Target, a putative pterin-4-alpha-carbinolamine dehydratase: MPQDAKLSAEEIAHALEPLPGWEVKAGKLHKEYRFPDFSRAMGFMVTSAFAIEAMNHHPEWCNVYNRVTVELISHDVGGITRRDVRLAAKLEETAQKML

Starting antibody Fv: VH: EVQLVQSGAEVKKPGASVKVSCKASGYTFTDDEVYWVRQAPGQGLEWIGEIYPEDGYTNFNEKFKSRATLTVDTSTSTAYLELSSLRSEDTAVYYCARRLLFKYWGQGTLVTVSS VL: DIQMTQSPSSLSASVGDRVTITCKASQNVNSAVAWFQQKPGKAPKGLIYSAKNLNSGVPSRFSGSGSGTDFTLTISSLQPEDFATYYCQQTRVRPVTFGQGTKVEIK

This is the structural model for those sequences.
């Protein structure tokens, strides 16, 4: 895989325009999803795991009841890359099916 | 330097298909999605859809969804738009563009559909 | 779909004039608006992204403003090379939609 370049703050803001609720927080892409119930939150995480495995790019995330908090960063470059943005987009796609 | 170079002009009959290519250079092709936009003569811009080269995921304008196919060949850094069941109103210049900041566009490919 | 309505559809202006073009979205698009310049026979050129940010290489006489539904592109002192058609675009909600264009002509 080609090495991903670290994005500037302006490039990140532009990339997040179609991704509602995603922001930069403490140097990572960040969003908290709130689902109707625990089963849909878990379904979101399990379904997302397939895309995550295929990309070989893993979020820092946790689940509390009906909420899933997601943080994305590329540790090998010490910042946010296009892969983080792409994963955020895949998570949005999956979340729409569970909300 | 970032470049998007498109295939040459095409003349097609109604009912045919056309496949427009867009070869990218100067950046890592899998890092950014490719937009497809068209412009009929004397008209404004119309978004056709987008593709993520890394995994081939697409989003389409519903108007084109049944007739348009977006693909990529990552080994040649090339994106493709195929439009089938062509009609005279599909006569337009077709552009590819890189999503990031919308700074880089292909030169355009004129597709003429005439009987 | 979010409709983007530009005003005016055309205008005539002289070199040195201040030109203002507006774009209204039918729904809130936050700041997810870009502005493009297009000359005849050429691909669009991205001027402004995220409502107010200039792309690199774009002259500082171009500026963008607005959020929500109302957006403005301003050319502070029109130059001969600025006679072109200008389009706004929203990218918050798919499908991506463009304004109908504003043709800026020499007076």

The site spanned the target's N-terminal loop (M1 to L7), an acidic helix and the loop after it (E10 to P20), and a helical face bearing basic R82, R83, R86 and K90. Antibody residues are labelled VH or VL and numbered sequentially along each chain. All structures and binding effects here were computed, not observed. Each step was compared with the reference, the best design up to that point.

## Step 1: VH 99 and VL 94

The first mutations were R to K at VH position 99 and R to I at VL position 94. VH R99 had hydrogen-bonded to target H14, while VL R94 grazed target P18. The result was a predicted loss. The variant could not be placed reliably, leaving the cause unclear.

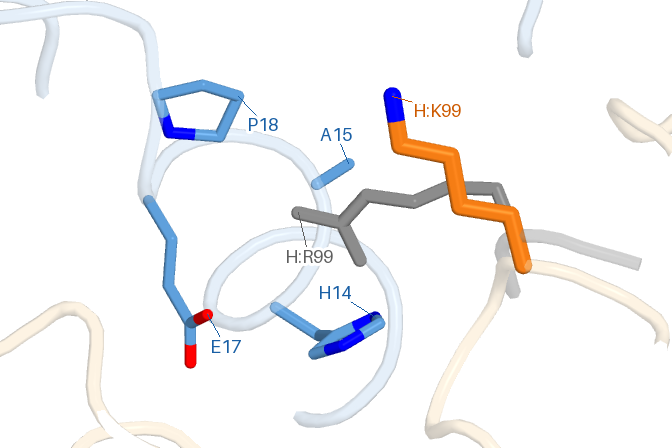
VH R to K at position 99 near target H14 and E17, with old side chains gray, new ones orange and target residues blue. Each close-up shows one of several predicted models, with close polar atoms joined by dashes; the text follows the consensus of the predictions, so the two can differ.

## Step 2: VH 100, 101 and 102

VH CDR-H3 received L to F at position 100, L to Y at 101 and F to G at 102. The old residues had packed against target E11 and H14. Binding was predicted to weaken, and the pose was uncertain. Two larger rings and a glycine may together have spoiled the loop's fit.

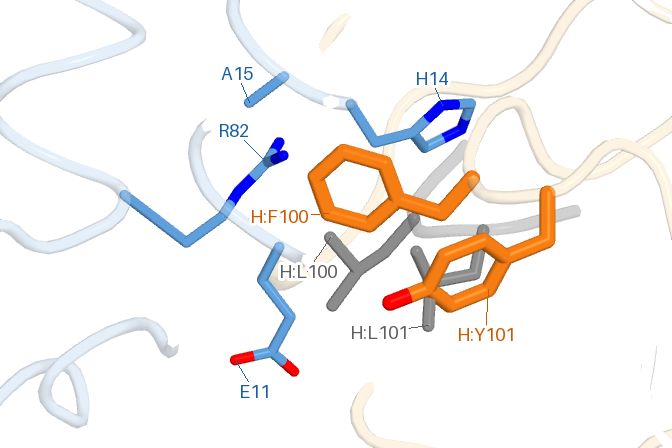
VH L to F at position 100 and L to Y at 101, near target E11 and H14.

## Step 3: VH 100 and VL 50

This step combined L to P at VH position 100 with S to P at VL position 50. The leucine had rested on target E11, and the serine had hydrogen-bonded to target E17. A large predicted loss followed, without a dependable pose. Proline restricts the backbone and donates no hydrogen bond, so either loop may have suffered.

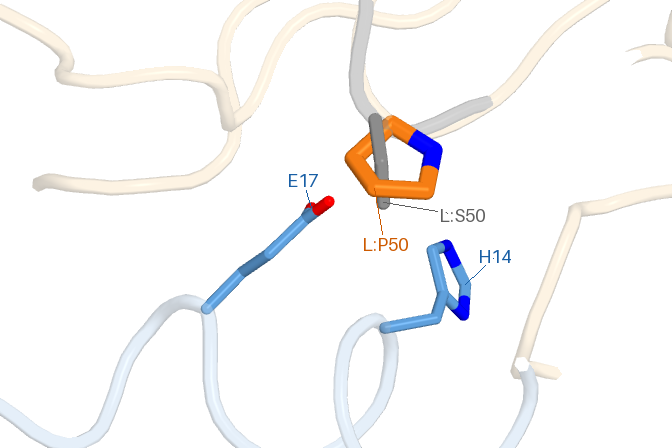
VL S to P at position 50, overlaid on the earlier pose near target H14 and E17.

## Step 4: VH 31, 54 and 102

VH received D to S at position 31, E to F at 54 and F to R at 102. D31 had contacted target R82 but lay near the like charge of target D4. E54 had formed a salt bridge with target R83, and F102 had packed on target H14.

The trio was predicted to strengthen binding and became the reference. In a shifted pose, VH F54 lay against target M1, P2, D4 and R83, VH R102 hydrogen-bonded to H14, and VH S31 made only light contacts. Less repulsion and better N-terminal packing probably outweighed the lost salt bridges, though no single mutation could be credited.

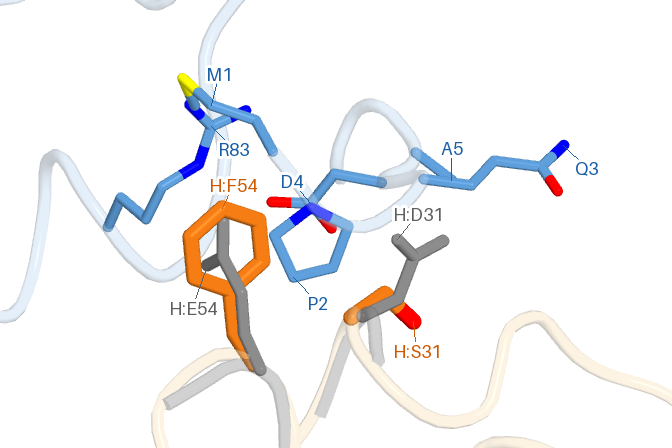
VH E to F at position 54 and D to S at 31 near target M1 to A5 and R83, with the old binder overlaid on the new pose.

## Step 5: VL 91

Next came T to K at VL position 91, which now only brushed target P18. Predicted binding was essentially unchanged, so the reference stayed. The lysine formed a salt bridge with target E17, but VH packing lost at target M1, D4 and E11 may have offset it.

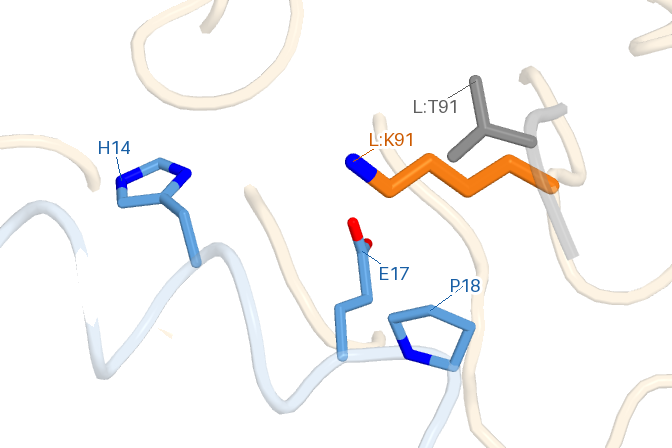
VL T to K at position 91, near target E17 and P18.

## Step 6: VH 52, VH 101 and VL 31

The mutations were Y to Q at VH position 52, L to Y at VH 101 and S to H at VL 31. Y52 had packed on target R82, R83 and R86, L101 on target E10, E11 and H14, and S31 had skimmed target E17. The predicted loss was large, and no convincing pose emerged. Disturbing two well-packed positions at once was a plausible cause.

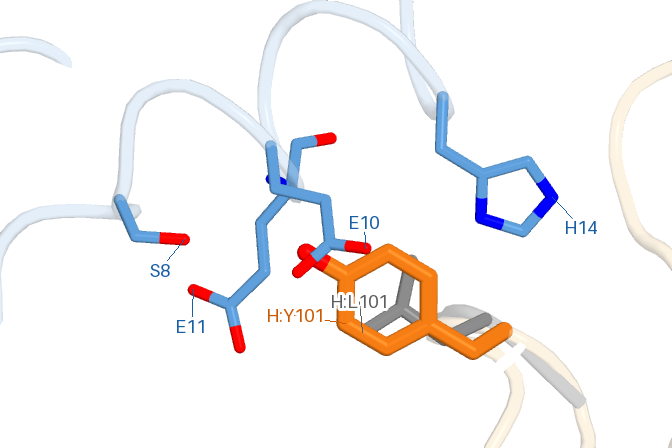
VH L to Y at position 101, overlaid on the earlier pose near target E10, E11 and H14.

## Step 7: VH 101

A single mutation, L to M at VH position 101, replaced the leucine lying on target E10, E11 and H14. It gave a predicted gain and was carried forward. Methionine kept those neighbours without the backbone hydrogen bond to H14. VH R102 now paired with target E17, and VL S56 hydrogen-bonded to E10. The flexible, unbranched side chain perhaps let the surrounding residues settle better.

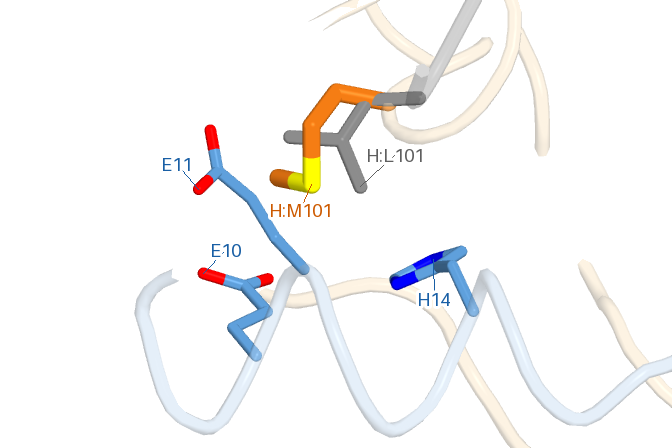
VH L to M at position 101, near target E10, E11 and H14.

## Step 8: VH 101, VL 30 and VL 32

M to D at VH position 101 was joined by N to D at VL 30 and A to W at VL 32. These had respectively packed on target E10, E11 and H14, grazed target P20, and packed on target E17 and P18. Predicted binding fell sharply, with no trustworthy pose. Added negative charge beside an acidic helix, or crowding by tryptophan, could have been responsible.

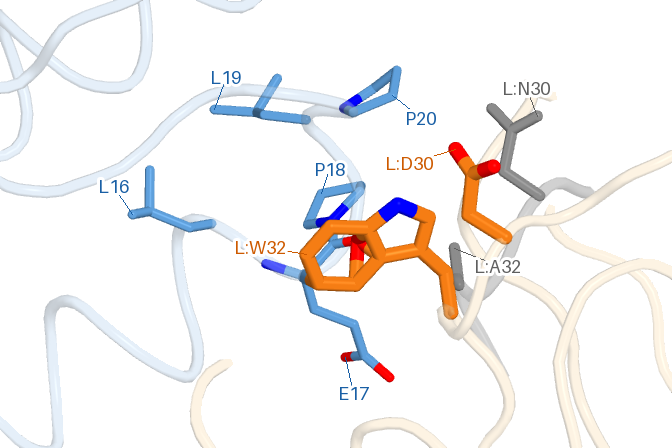
VL A to W at position 32 and N to D at 30, near target L16 to P20.

## Step 9: VH 102

R to G at VH position 102 replaced the arginine paired with target E17. This was predicted to weaken binding. Glycine made no lasting contact, and neighbouring contacts with target E11, A13 and E17 disappeared, suggesting that arginine had also steadied this region.

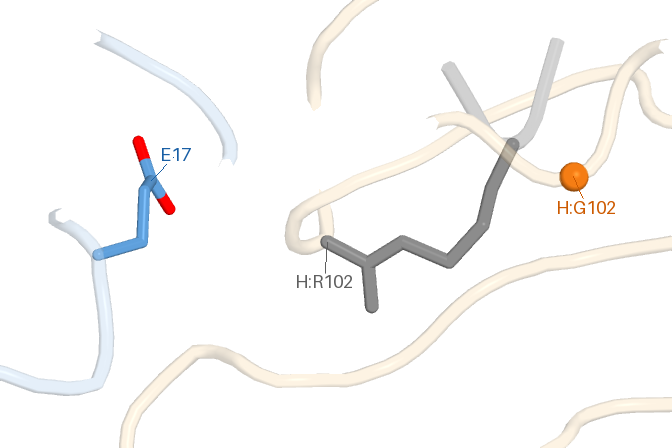
VH R to G at position 102, near target E17.

## Step 10: VH 30

T to W at VH position 30 altered a residue in light contact with target Q3, D4 and A5. The outcome was a large predicted loss. With the pose unresolved, one could only suspect that tryptophan was too bulky here.

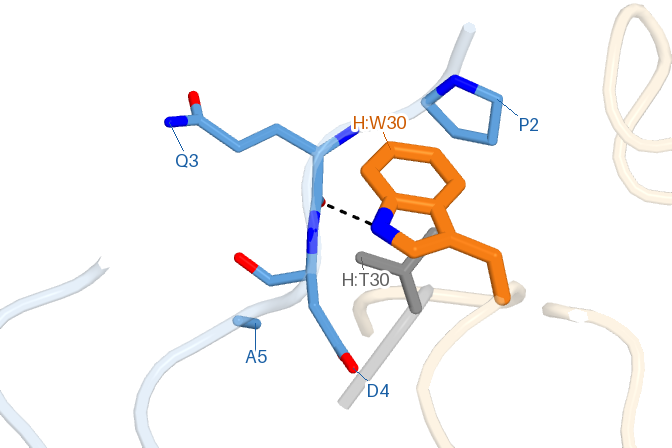
VH T to W at position 30, near target P2 to A5.

## Step 11: VL 33 and 49

VL received V to G at position 33 and Y to D at 49. The valine had hardly reached target E17, whereas the framework tyrosine had packed on target A13 and H14. Binding was predicted to weaken greatly, and no reliable pose was found. Lost packing, added negative charge or a loosened CDR-L1 might each have contributed.

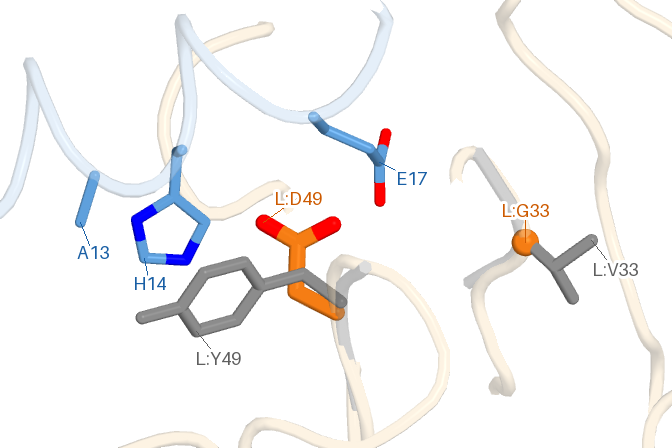
VL Y to D at position 49 and V to G at 33, overlaid on the earlier pose near target A13, H14 and E17.

## Step 12: VL 49

Y to N at VL position 49 changed only the tyrosine covering target A13 and H14. It brought a large predicted loss and an uncertain pose. Because asparagine is neutral, the missing ring seemed sufficient to explain the damage.

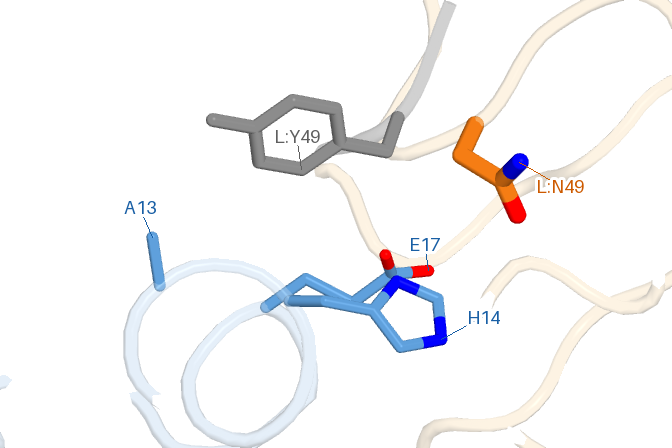
VL Y to N at position 49, near target A13 and H14.

## Step 13: VH 99, VL 49 and VL 50

This step made R to F at VH position 99, Y to L at VL 49 and S to A at VL 50. R99 had by now come near positively charged target R82, Y49 covered target A13 and H14, and S50 contacted target E17. Together they produced a predicted loss. VH F99 grazed R82 and VL A50 kept the E17 contacts, but VL L49 packed only on H14. Reduced coverage of the helix may have contributed.

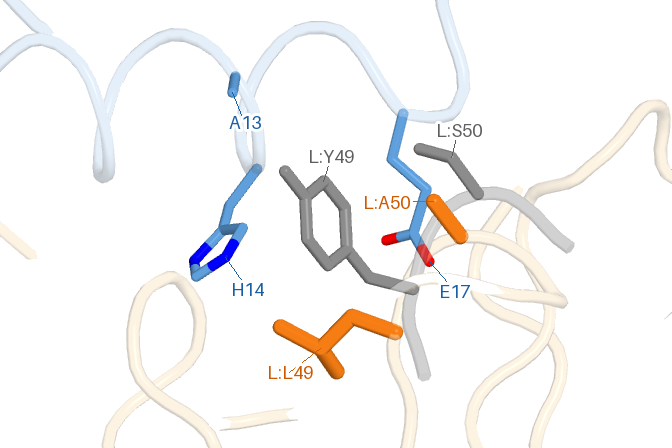
VL Y to L at position 49 and S to A at 50, near target A13, H14 and E17.

## Step 14: VH 57 and VL 93

Y to E at VH position 57 accompanied V to Q at VL position 93. The tyrosine had packed on target R86, and the valine had no stable contact. A predicted gain made this the reference. VH E57 and E33 formed salt bridges with R86, replacing one from VH D55, while VL Q93 stayed off the target. Charge pairing was the likelier explanation, although neither mutation was tested alone.

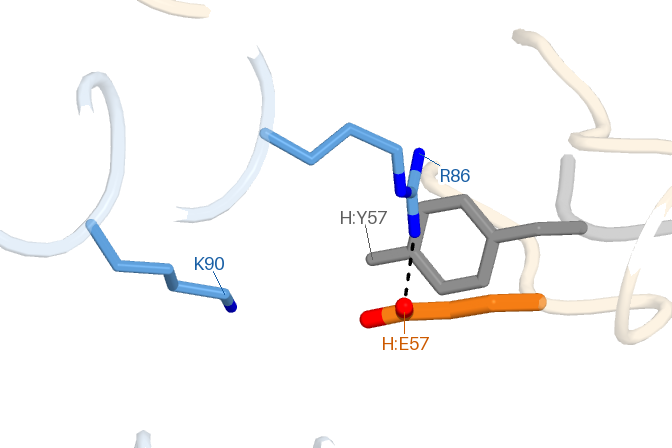
VH Y to E at position 57, near target R86 and K90.

## Step 15: VH 54 and 102

VH received F to P at position 54 and R to K at 102. F54 had packed on target P2, D4 and R83, and R102 had paired with target E17. The pair was predicted to weaken binding. Lysine preserved the salt bridge, but proline only brushed P2 and D4, pointing tentatively to lost aromatic packing.

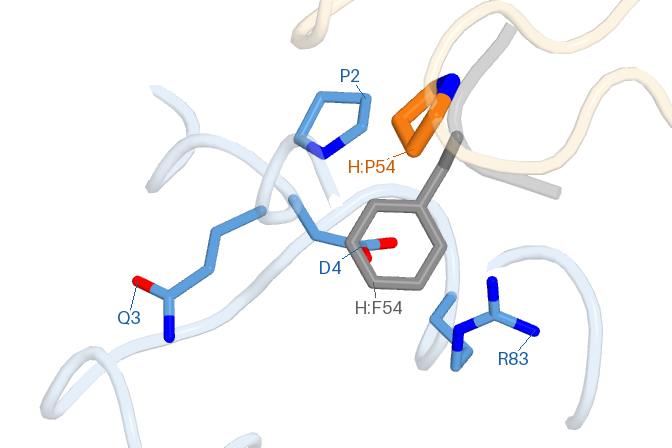
VH F to P at position 54, near target P2, D4 and R83.

## Step 16: VL 91

T to K at VL position 91 was tried on the current reference, where threonine hydrogen-bonded to target E17. This time it yielded a predicted loss. Lysine again paired with E17, but VL N30 and R92 lost their packing on target P20. As in step 5, the salt bridge apparently came at a cost elsewhere.

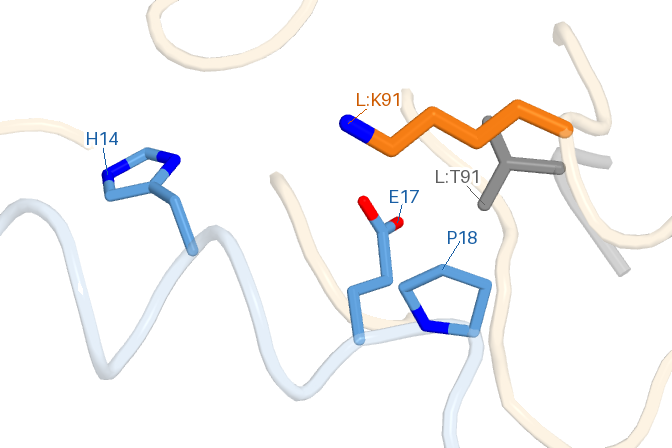
VL T to K at position 91, near target E17 and P18.

## Step 17: VL 94

R to N at VL position 94 replaced an arginine that had formed a salt bridge with target E93. Predicted binding held about level, and the mutation was not kept. Asparagine made no steady contact, so that bridge had probably contributed little.

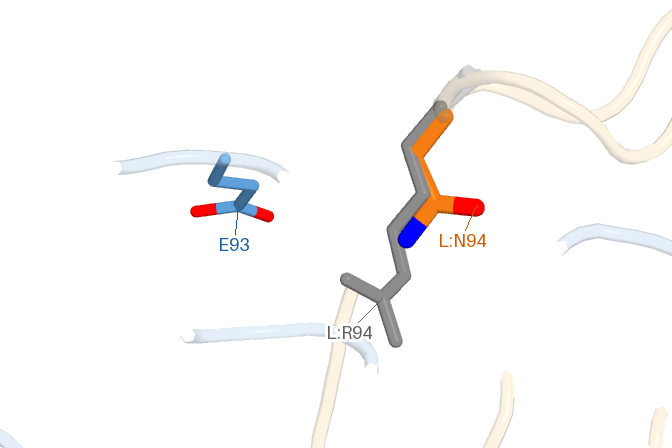
VL R to N at position 94, near target E93.

## Step 18: VH 99

R to G at VH position 99 replaced the arginine close to target R82. It was predicted to strengthen binding and was kept. Glycine scarcely touched R82, while VH T28, T30 and S31 gained packing on the target's N-terminal loop. Relief of charge repulsion was a likely reason. Phenylalanine had also removed this charge in step 13, but its companion mutations may have masked any benefit.

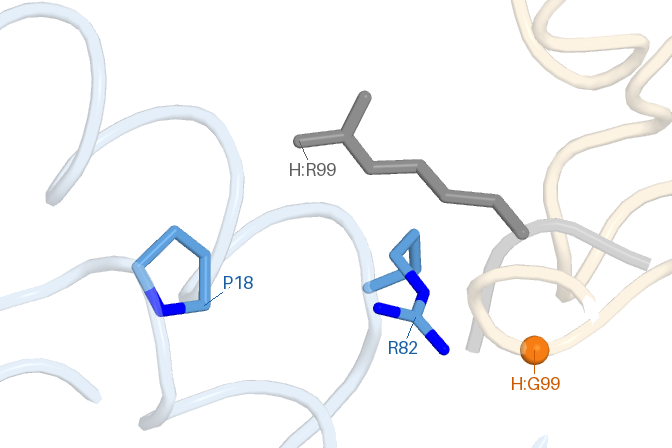
VH R to G at position 99, near target P18 and R82.

## What the predictions favored

The best design combined the mutations from steps 4, 7, 14 and 18, for a large predicted gain over the start and a confidently modelled interface.

Final design: VH: EVQLVQSGAEVKKPGASVKVSCKASGYTFTSDEVYWVRQAPGQGLEWIGEIYPFDGETNFNEKFKSRATLTVDTSTSTAYLELSSLRSEDTAVYYCARGLMRKYWGQGTLVTVSS VL: DIQMTQSPSSLSASVGDRVTITCKASQNVNSAVAWFQQKPGKAPKGLIYSAKNLNSGVPSRFSGSGSGTDFTLTISSLQPEDFATYYCQQTRQRPVTFGQGTKVEIK

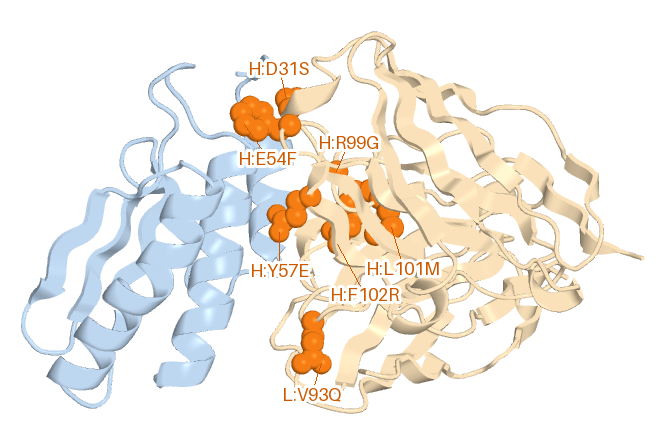
The final complex, with the target pale blue, the binder pale orange and side chains that differ from the start as orange spheres.

On the target's basic face, the predictions favored acidic VH D32, E33, E50 and E57 around aromatic VH Y52, with glycine rather than arginine at VH 99. The target's N-terminal loop suited aromatic VH F54 and small, neutral residues at VH 30 and 31. Its acidic helix suited positive VH R98, R102 and K103, flexible VH M101, and the ring of VL Y49 over target A13 and H14.

The predictions argued against shrinking VL Y49, stripping the side chain from VH 102, adding bulk at VH 30 and placing like charges together. An extra salt bridge, as at VL 91, offered no predicted benefit when packing was lost elsewhere.